# Mutating an antibody Fv against a ParB C-terminal domain-containing protein

The target was a bacterial protein annotated as containing a C-terminal domain of the centromere-binding protein ParB. The site comprised a helical face and its flanking loops.

Target: MTSTWKPHEKHGTLSEKDKRELPESVFAFPGKRKEPMTDAGHVRNAIARFDQVQGVTDKDRDLAFQNILAAAKHYGVEVAETNWHQLGKLPHTPNPAH

Starting Fv: VH: QVQLQQSGAELVRPGTSVKMSCKAAGYTSTNVEFGWIKQRPGHGLEWIGDIVILNGKANYNEKFKVKATLTADTSSVTAYMQLSSLTSEDSAIYYCTRYRYTLLLYWGQGTLVTVSA VL: DIVMTQSPSSLAMSVGQKVTLSCKSSQSFVDDDYKDSLVAWYQQKPGQSPKMLVYFASNRVSGVPDRFIGSGSGTDFTLTISSVQAEDLADYFCQQQDVHSATFGAGTKLELK

Folding the sequences together gives this model.
Amino acid sequence: MTSTWKPHEKHGTLSEKDKRELPESVFAFPGKRKEPMTDAGHVRNAIARFDQVQGVTDKDRDLAFQNILAAAKHYGVEVAETNWHQLGKLPHTPNPAH
Amino acid sequence: QVQLQQSGAELVRPGTSVKMSCKAAGYTSTNVEFGWIKQRPGHGLEWIGDIVILNGKANYNEKFKVKATLTADTSSVTAYMQLSSLTSEDSAIYYCTRYRYTLLLYWGQGTLVTVSA
Amino acid sequence: DIVMTQSPSSLAMSVGQKVTLSCKSSQSFVDDDYKDSLVAWYQQKPGQSPKMLVYFASNRVSGVPDRFIGSGSGTDFTLTISSVQAEDLADYFCQQQDVHSATFGAGTKLELK
């Protein structure tokens, strides 16, 4: 699975206008334009809220995890999980819903 | 298992600056991010900002953007916070924290700063 | 700006009593894309650093006793201590995390009679 994520740095709280103007490639879910990753804080938020994202399929989640790994590497965010089924709780607590 | 070790207490004069440190003991990865929290008696806890060790990139609470400067030393995996133009309102305990995603799980012991004329 | 309002500011309880601490956010980061706010509860004993008890509103951190029960959604959150113990003497803080706006409540001081 190849990441679609590309860096486009934007700090701080993103308004709905900000989100509409961002390139699709900064989102974990690019086609759905969900979970923008424009700095380390946004990467952490995308990981933390991964299980809360609505209107996405497991194929969307496969891509989103690759995008998260790419953005995390770029911004220096630690990701301990090896697959997205493990997200949604603290480490060592897999998410069996998937 | 990872302890955050903060520098010792500081007694300083108004109008000066102070610099404190936070280090993850026994931790060698540069893929780590530290947050900073202010606590004054009766004022609760305030988030100051955070910094990524790998690249030194910091984010600030707007309230503290002029007061605080966050820096990092990648080779020693150490975060620093400098407070400038000190006043009595800066007298507080300052905690460093290590993020687990958005969670402030690991806290240092705190650095007490006392600003006294 | 987000304000986290905790109540009560303090209370005194006997061992074995049920305690309910309240935390209300002035606004929620819940939108069409999310179900819950990122809310955590912390315990701070005298002379110690804060310690996380609950994350994501209702998940206990490993090793936290079962008597600590987080609940709530939207803007209203609670921490319940089902049977208070002597070692629960502490200040309790709620916290809501956004990307760059970690906001804490003013705290609730729990004392034992």

All structures and binding outcomes here were model predictions, and experiments might show otherwise. Numbering is sequential along each chain; binder residues carry VH or VL, and unprefixed residues are the target's.

Initially, VH surrounded Arg44 and reached the Gly76–Glu81 loop, while VL lay against Gly41, His42 and Arg49. Each candidate was built on the best design so far, the template.

## VH Asp50Leu + VH Tyr101Leu + VL Leu38Tyr + VL Tyr55Glu

Between this candidate and the template, the better predicted binder was the template, by far. No reliable pose emerged. The mutations removed the side chains that had salt-bridged Arg44 (VH Asp50) and hydrogen-bonded to Glu81 (VH Tyr101) and Leu90 (VL Tyr55), but none could be blamed individually.

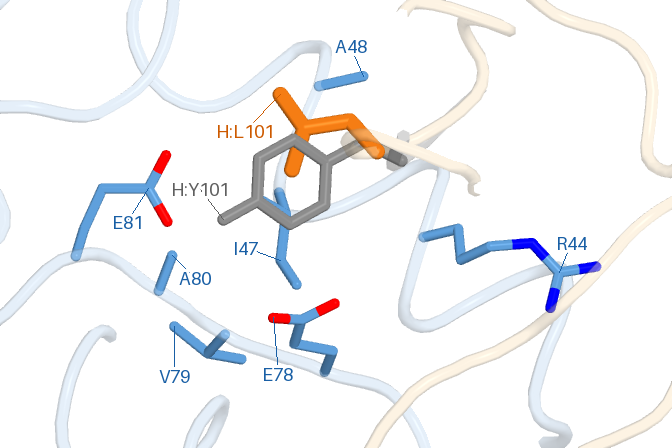
VH Tyr101Leu near Arg44, Ile47 and Glu81, with the old side chain gray, the new one orange and target residues blue. The close-ups each come from a single predicted structure, whose polar contacts are dashed; a bond that most other predictions lack is treated as absent in the text.

## VH Asn31Tyr + VH Glu33Asp + VH Thr102Asn + VL Lys35Pro

Carrying these mutations, the Fv was predicted to bind better, and it became the template. VH Tyr31 spread across Lys73 and Gly76–Glu78, making a backbone hydrogen bond with Glu78. The shorter VH Asp33 kept the Arg44 salt bridge, VH Asn102 still touched Arg44, and VL Pro35 remained peripheral. The ring's broader packing plausibly helped, though it was not tested alone.

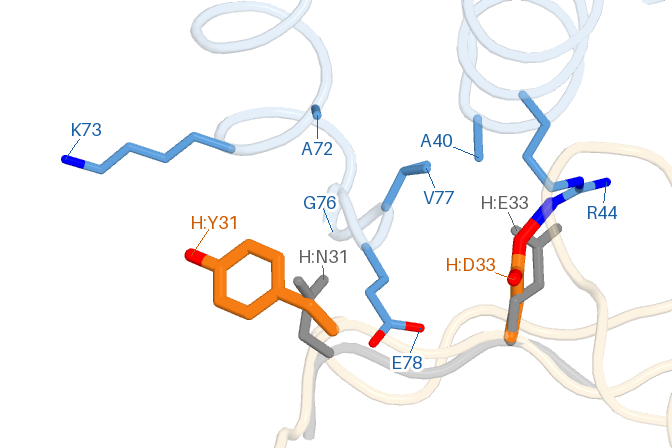
VH Asn31Tyr + VH Glu33Asp with Arg44, Lys73 and Gly76–Glu78.

## VH Arg98Lys + VH Tyr99Gln + VH Leu105Ile + VL Phe56Arg

With these mutations made, modelled recognition continued essentially unaltered, and the template stayed. The VH replacements kept their respective contacts with Glu78, Arg44 and Leu90. VL Arg56 gained a salt bridge to Asp51, perhaps offset by VH Tyr101 losing hydrogen bonds to Gly88 and Lys89.

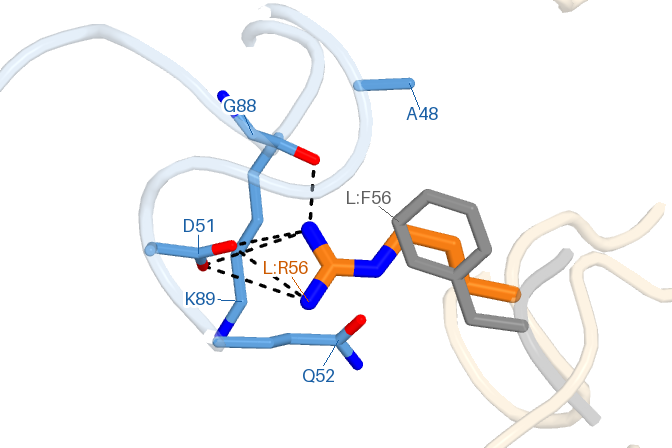
VL Phe56Arg among Ala48, Asp51, Gln52 and Gly88.

## VH Tyr31Ser + VH Asn55Phe + VH Lys57His + VL His100Tyr

In this candidate, the computed interaction was weakened. The pose shifted, the small VH Ser31 touched only Glu78, and VH His57 lacked the lysine's salt bridge to Glu9. New packing by VH Phe55 against Tyr75 and VL Tyr100 against His11 and His42 apparently did not compensate.

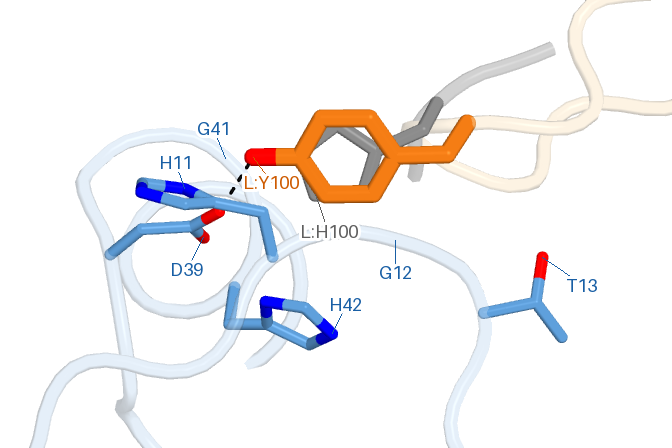
VL His100Tyr beside His11, Gly12, Asp39 and His42.

## VH Lys57Val

Of the template and the VH Lys57Val candidate, the better predicted binder was the candidate, which was carried forward. Valine gave up the Glu9 salt bridge and found no stable partner, so local contacts did not explain the gain. Elsewhere, VL Asp33 paired with Lys34 while VL Asp31 released Lys19.

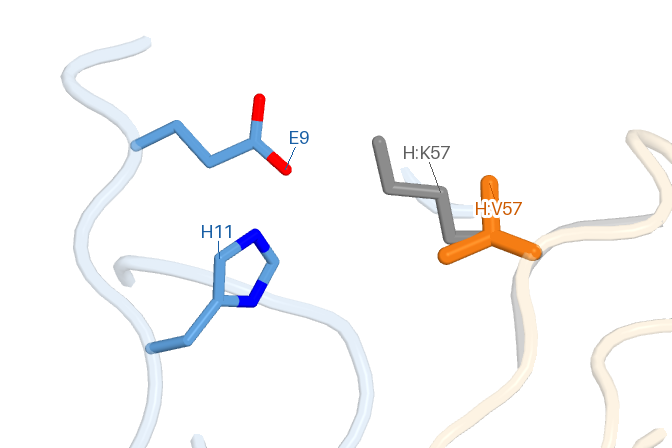
VH Lys57Val near Glu9 and His11.

## VH Tyr31Glu + VL Tyr55Trp + VL Asp98His

Bearing these three mutations, the Fv was predicted to bind far worse. VH Glu31 only grazed the loop that tyrosine had covered, possibly disfavored by nearby Glu78. VL Trp55 lost the hydrogen bond to Leu90, VL His98 made little contact, and the pose moved.

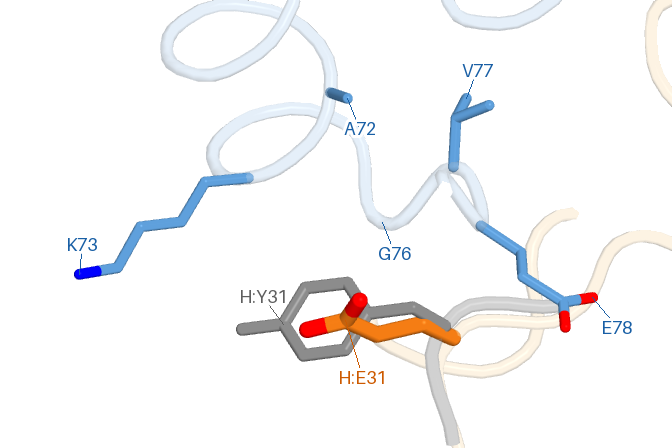
VH Tyr31Glu with Lys73 and Gly76–Glu78.

## VH Tyr31Asn + VH Val32Phe + VH Asp33Glu + VH Asn102Thr

Once these mutations were made, modelled recognition deteriorated sharply. Three restored starting residues. VH Glu33 and VH Thr102 still engaged Arg44, but VH Asn31 lost Lys73 and Gly76, again suggesting that the ring mattered. The bulky VH Phe32, scarcely touching the target, might also have disturbed its own loop.

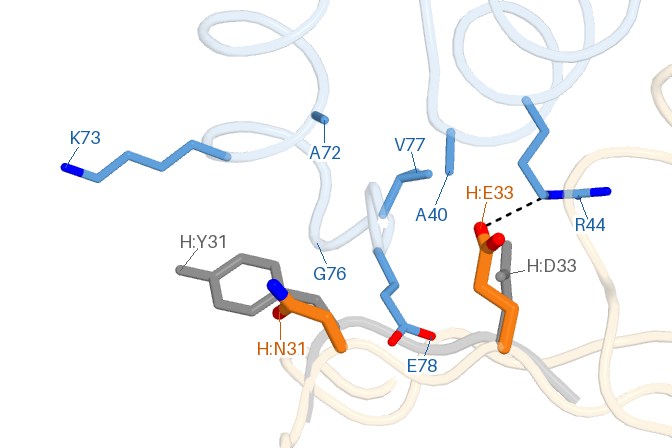
VH Tyr31Asn + VH Asp33Glu with Arg44, Lys73 and Gly76–Glu78.

## VH Asp50Ser + VH Asn55Asp + VL Tyr34Phe + VL Tyr55Leu

Here the predicted interaction was greatly weakened. VH Ser50 lost the Arg44 salt bridge, and VH Asp55 had no steady partner. Lacking the hydroxyl, VL Phe34 lost the hydrogen bond to Glu35, while VL Leu55 let go of Lys89 and Leu90. Any of these losses could have contributed.

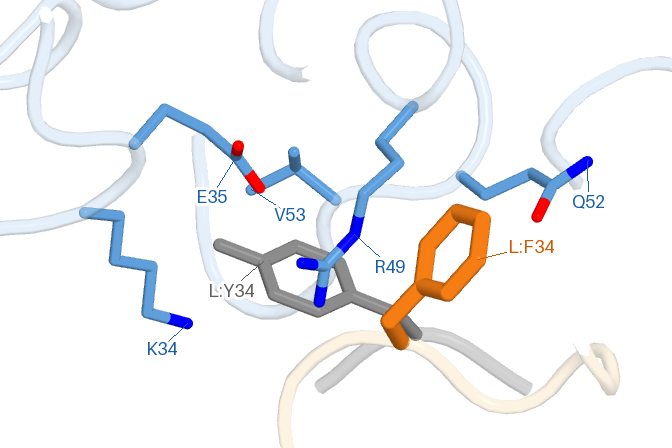
VL Tyr34Phe beside Glu35, Arg49 and Gln52.

## VH Leu54Tyr + VH Tyr101Asp + VL Asp32Glu

Comparing candidate and template, the prediction favored the template. VH Asp101 put a negative charge near Glu81, where tyrosine had made a hydrogen bond, and lost packing against Leu87 and Gly88. This seemed the likeliest cause, since the other two positions kept their contacts.

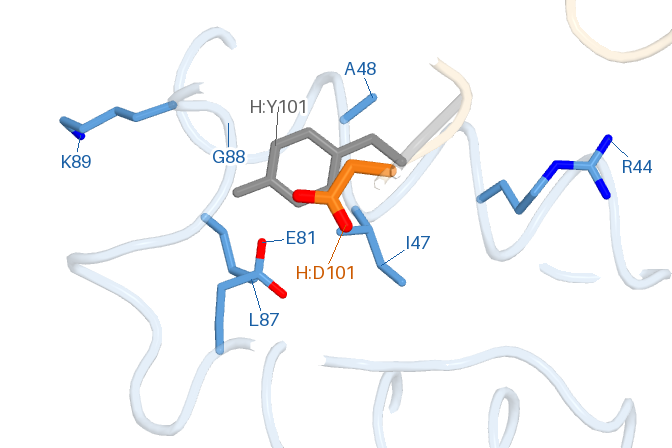
VH Tyr101Asp among Ile47, Glu81, Leu87 and Gly88.

## VL His100Asn

Carrying VL His100Asn, the Fv was expected to bind much like the template, which was retained. Asparagine kept the hydrogen bond to the Gly12 backbone but lost the one to Asp39, suggesting that the latter was dispensable.

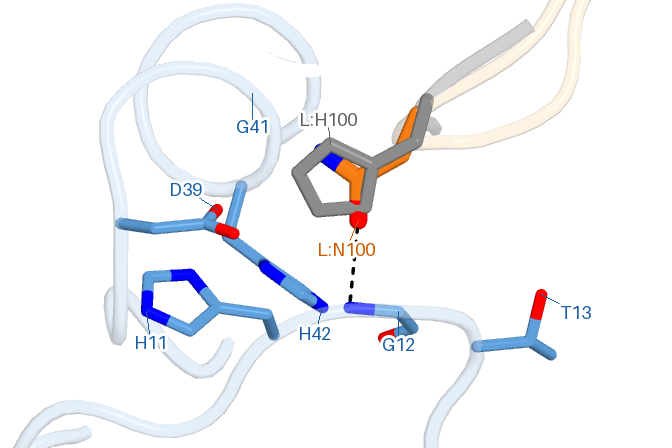
VL His100Asn near Gly12 and Asp39.

## VH Leu105Ala + VL Phe56Tyr + VL Val99Ala

With these mutations in place, predicted recognition improved, giving a new template. VH Ala105 released Leu90, VL Tyr56 extended its packing from Ala48 to Gly88 and Lys89, and VL Ala99 kept Gly41 and His42 but left Asn45. The pose shifted, bringing VL Ser28, VL Phe29 and VL Asp31 against the target. Trimming two side chains may have allowed this, although no mutation was isolated.

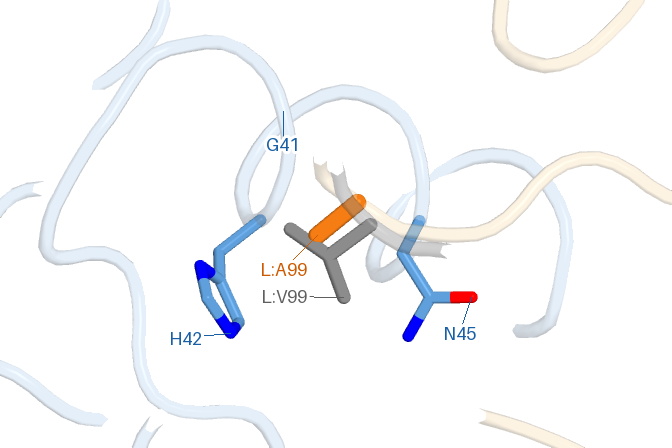
VL Val99Ala against Gly41, His42 and Asn45.

## VH Asp33Val + VH Leu54Tyr + VH Arg100Tyr + VL Ser37Arg

In this candidate, the modelled interaction was much weaker. VH Val33 could not pair with Arg44, and in the altered pose VH Asp50 lost its bridge too. Losing both probably outweighed VH Tyr100's new hydrogen bond to Glu81. VH Tyr54 stayed on Gly76, and VL Arg37 remained marginal.

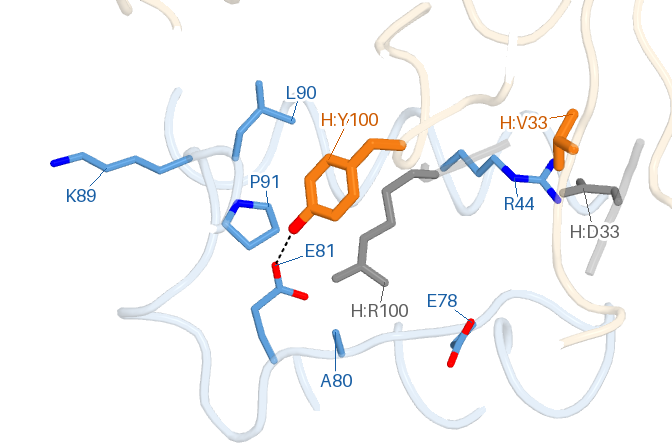
VH Arg100Tyr + VH Asp33Val with Arg44, Glu81, Leu90 and Pro91.

## VH Tyr27Lys + VL Asp32Gly + VL Leu38Phe

Of the two, template and candidate, the template was the better predicted binder. VH Lys27 lost a hydrogen bond to Glu78, and VL Gly32 a salt bridge to Lys19. VL Phe38 covered more of the helix, adding Asn45 and Arg49, but apparently not enough to compensate.

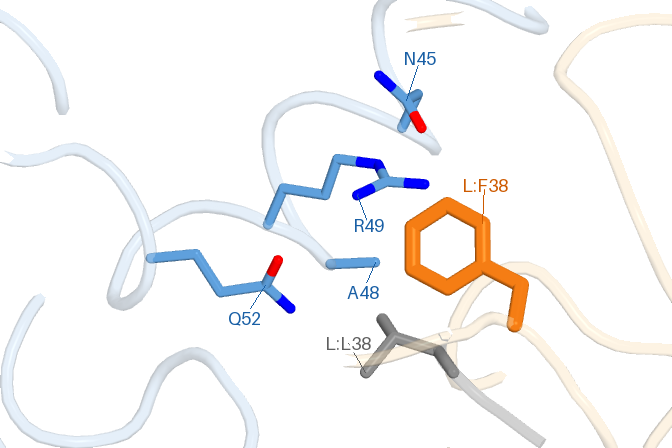
VL Leu38Phe beside Asn45, Ala48 and Arg49.

## VH Val52Asn + VH Tyr99Glu + VL Phe29His

Carrying this set, the Fv was predicted to bind far worse. The original residues had rested against Gly76, Arg44 and Asn45, respectively. More polar replacements may have spoiled that packing, but the complex was too uncertain to tell.

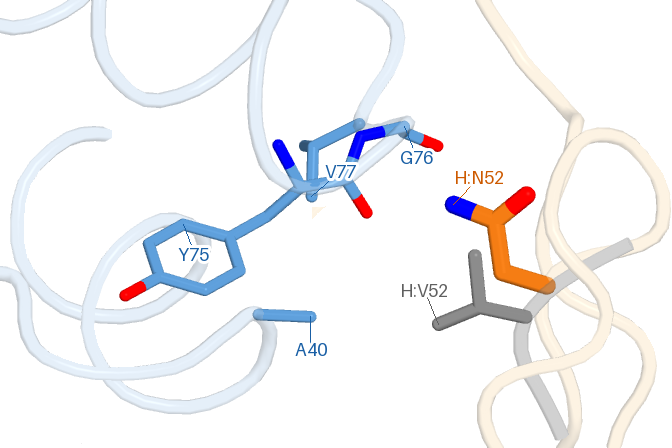
VH Val52Asn, with the candidate laid onto the template's pose, near Ala40, Tyr75 and Gly76.

## VL Asp31Leu

When VL Asp31Leu was made, computed recognition stayed about the same, and the template was kept. Aspartate had hydrogen-bonded to Leu14, Lys19 and His42, whereas leucine made no lasting contact. The contacts did not explain why this cost so little.

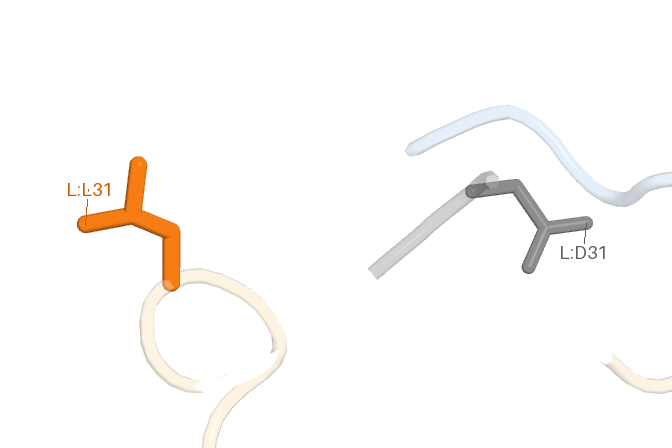
VL Asp31Leu, with the template laid onto the new pose and no target residue close enough to draw.

## VL Tyr56Glu

In the VL Tyr56Glu candidate, the predicted interaction was weakened. Glutamate traded packing against Ala48, Gly88 and Lys89 for a hydrogen bond to Gln52, and the pose shifted. Since phenylalanine and arginine had both been accommodated earlier, reduced packing or a negative charge facing the Asp51 region was a plausible cause.

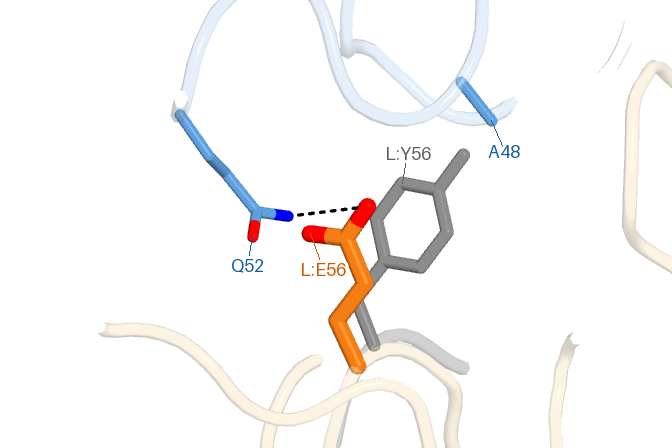
VL Tyr56Glu near Ala48 and Gln52, with the template laid onto the new pose.

## The resulting Fv and the target's preferences

The best design carried VH Asn31Tyr + VH Glu33Asp + VH Lys57Val + VH Thr102Asn + VH Leu105Ala + VL Lys35Pro + VL Phe56Tyr + VL Val99Ala. It was predicted to bind far better than the starting Fv, with moderate confidence in its interface.

Final Fv: VH: QVQLQQSGAELVRPGTSVKMSCKAAGYTSTYVDFGWIKQRPGHGLEWIGDIVILNGVANYNEKFKVKATLTADTSSVTAYMQLSSLTSEDSAIYYCTRYRYNLLAYWGQGTLVTVSA VL: DIVMTQSPSSLAMSVGQKVTLSCKSSQSFVDDDYPDSLVAWYQQKPGQSPKMLVYYASNRVSGVPDRFIGSGSGTDFTLTISSVQAEDLADYFCQQQDAHSATFGAGTKLELK

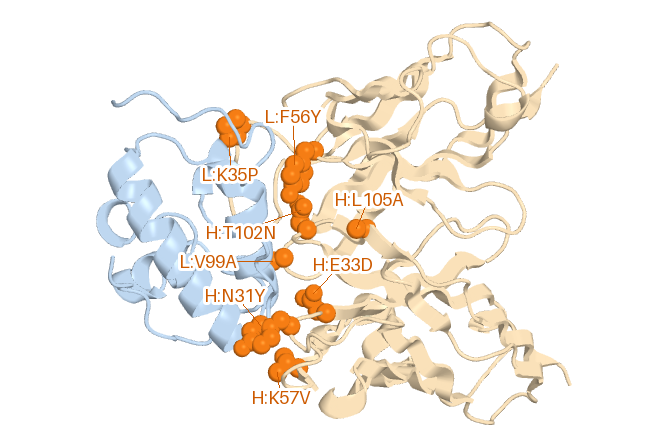
The final complex, with the target pale blue, the Fv pale orange and mutated side chains as orange spheres.

The predictions favored two carboxylates, VH Asp33 and VH Asp50, around Arg44, together with tyrosines at VH 31 over Lys73 and Gly76–Glu78, at VL 34 beside Glu35, and at VL 56 against Ala48, Gly88 and Lys89. Valine was preferred to lysine at VH 57, alanine suited VH 105 and VL 99, and VL 31 and VL 100 tolerated the single mutations tried.

They argued against removing either Arg44 salt bridge, making the packing residues at VH 52, VH 99 and VL 29 more polar together, or placing acids at VH 31, VH 101 or VL 56. Of these warnings, only the one at VL 56 rested on a single mutation; the others were inferred from combinations.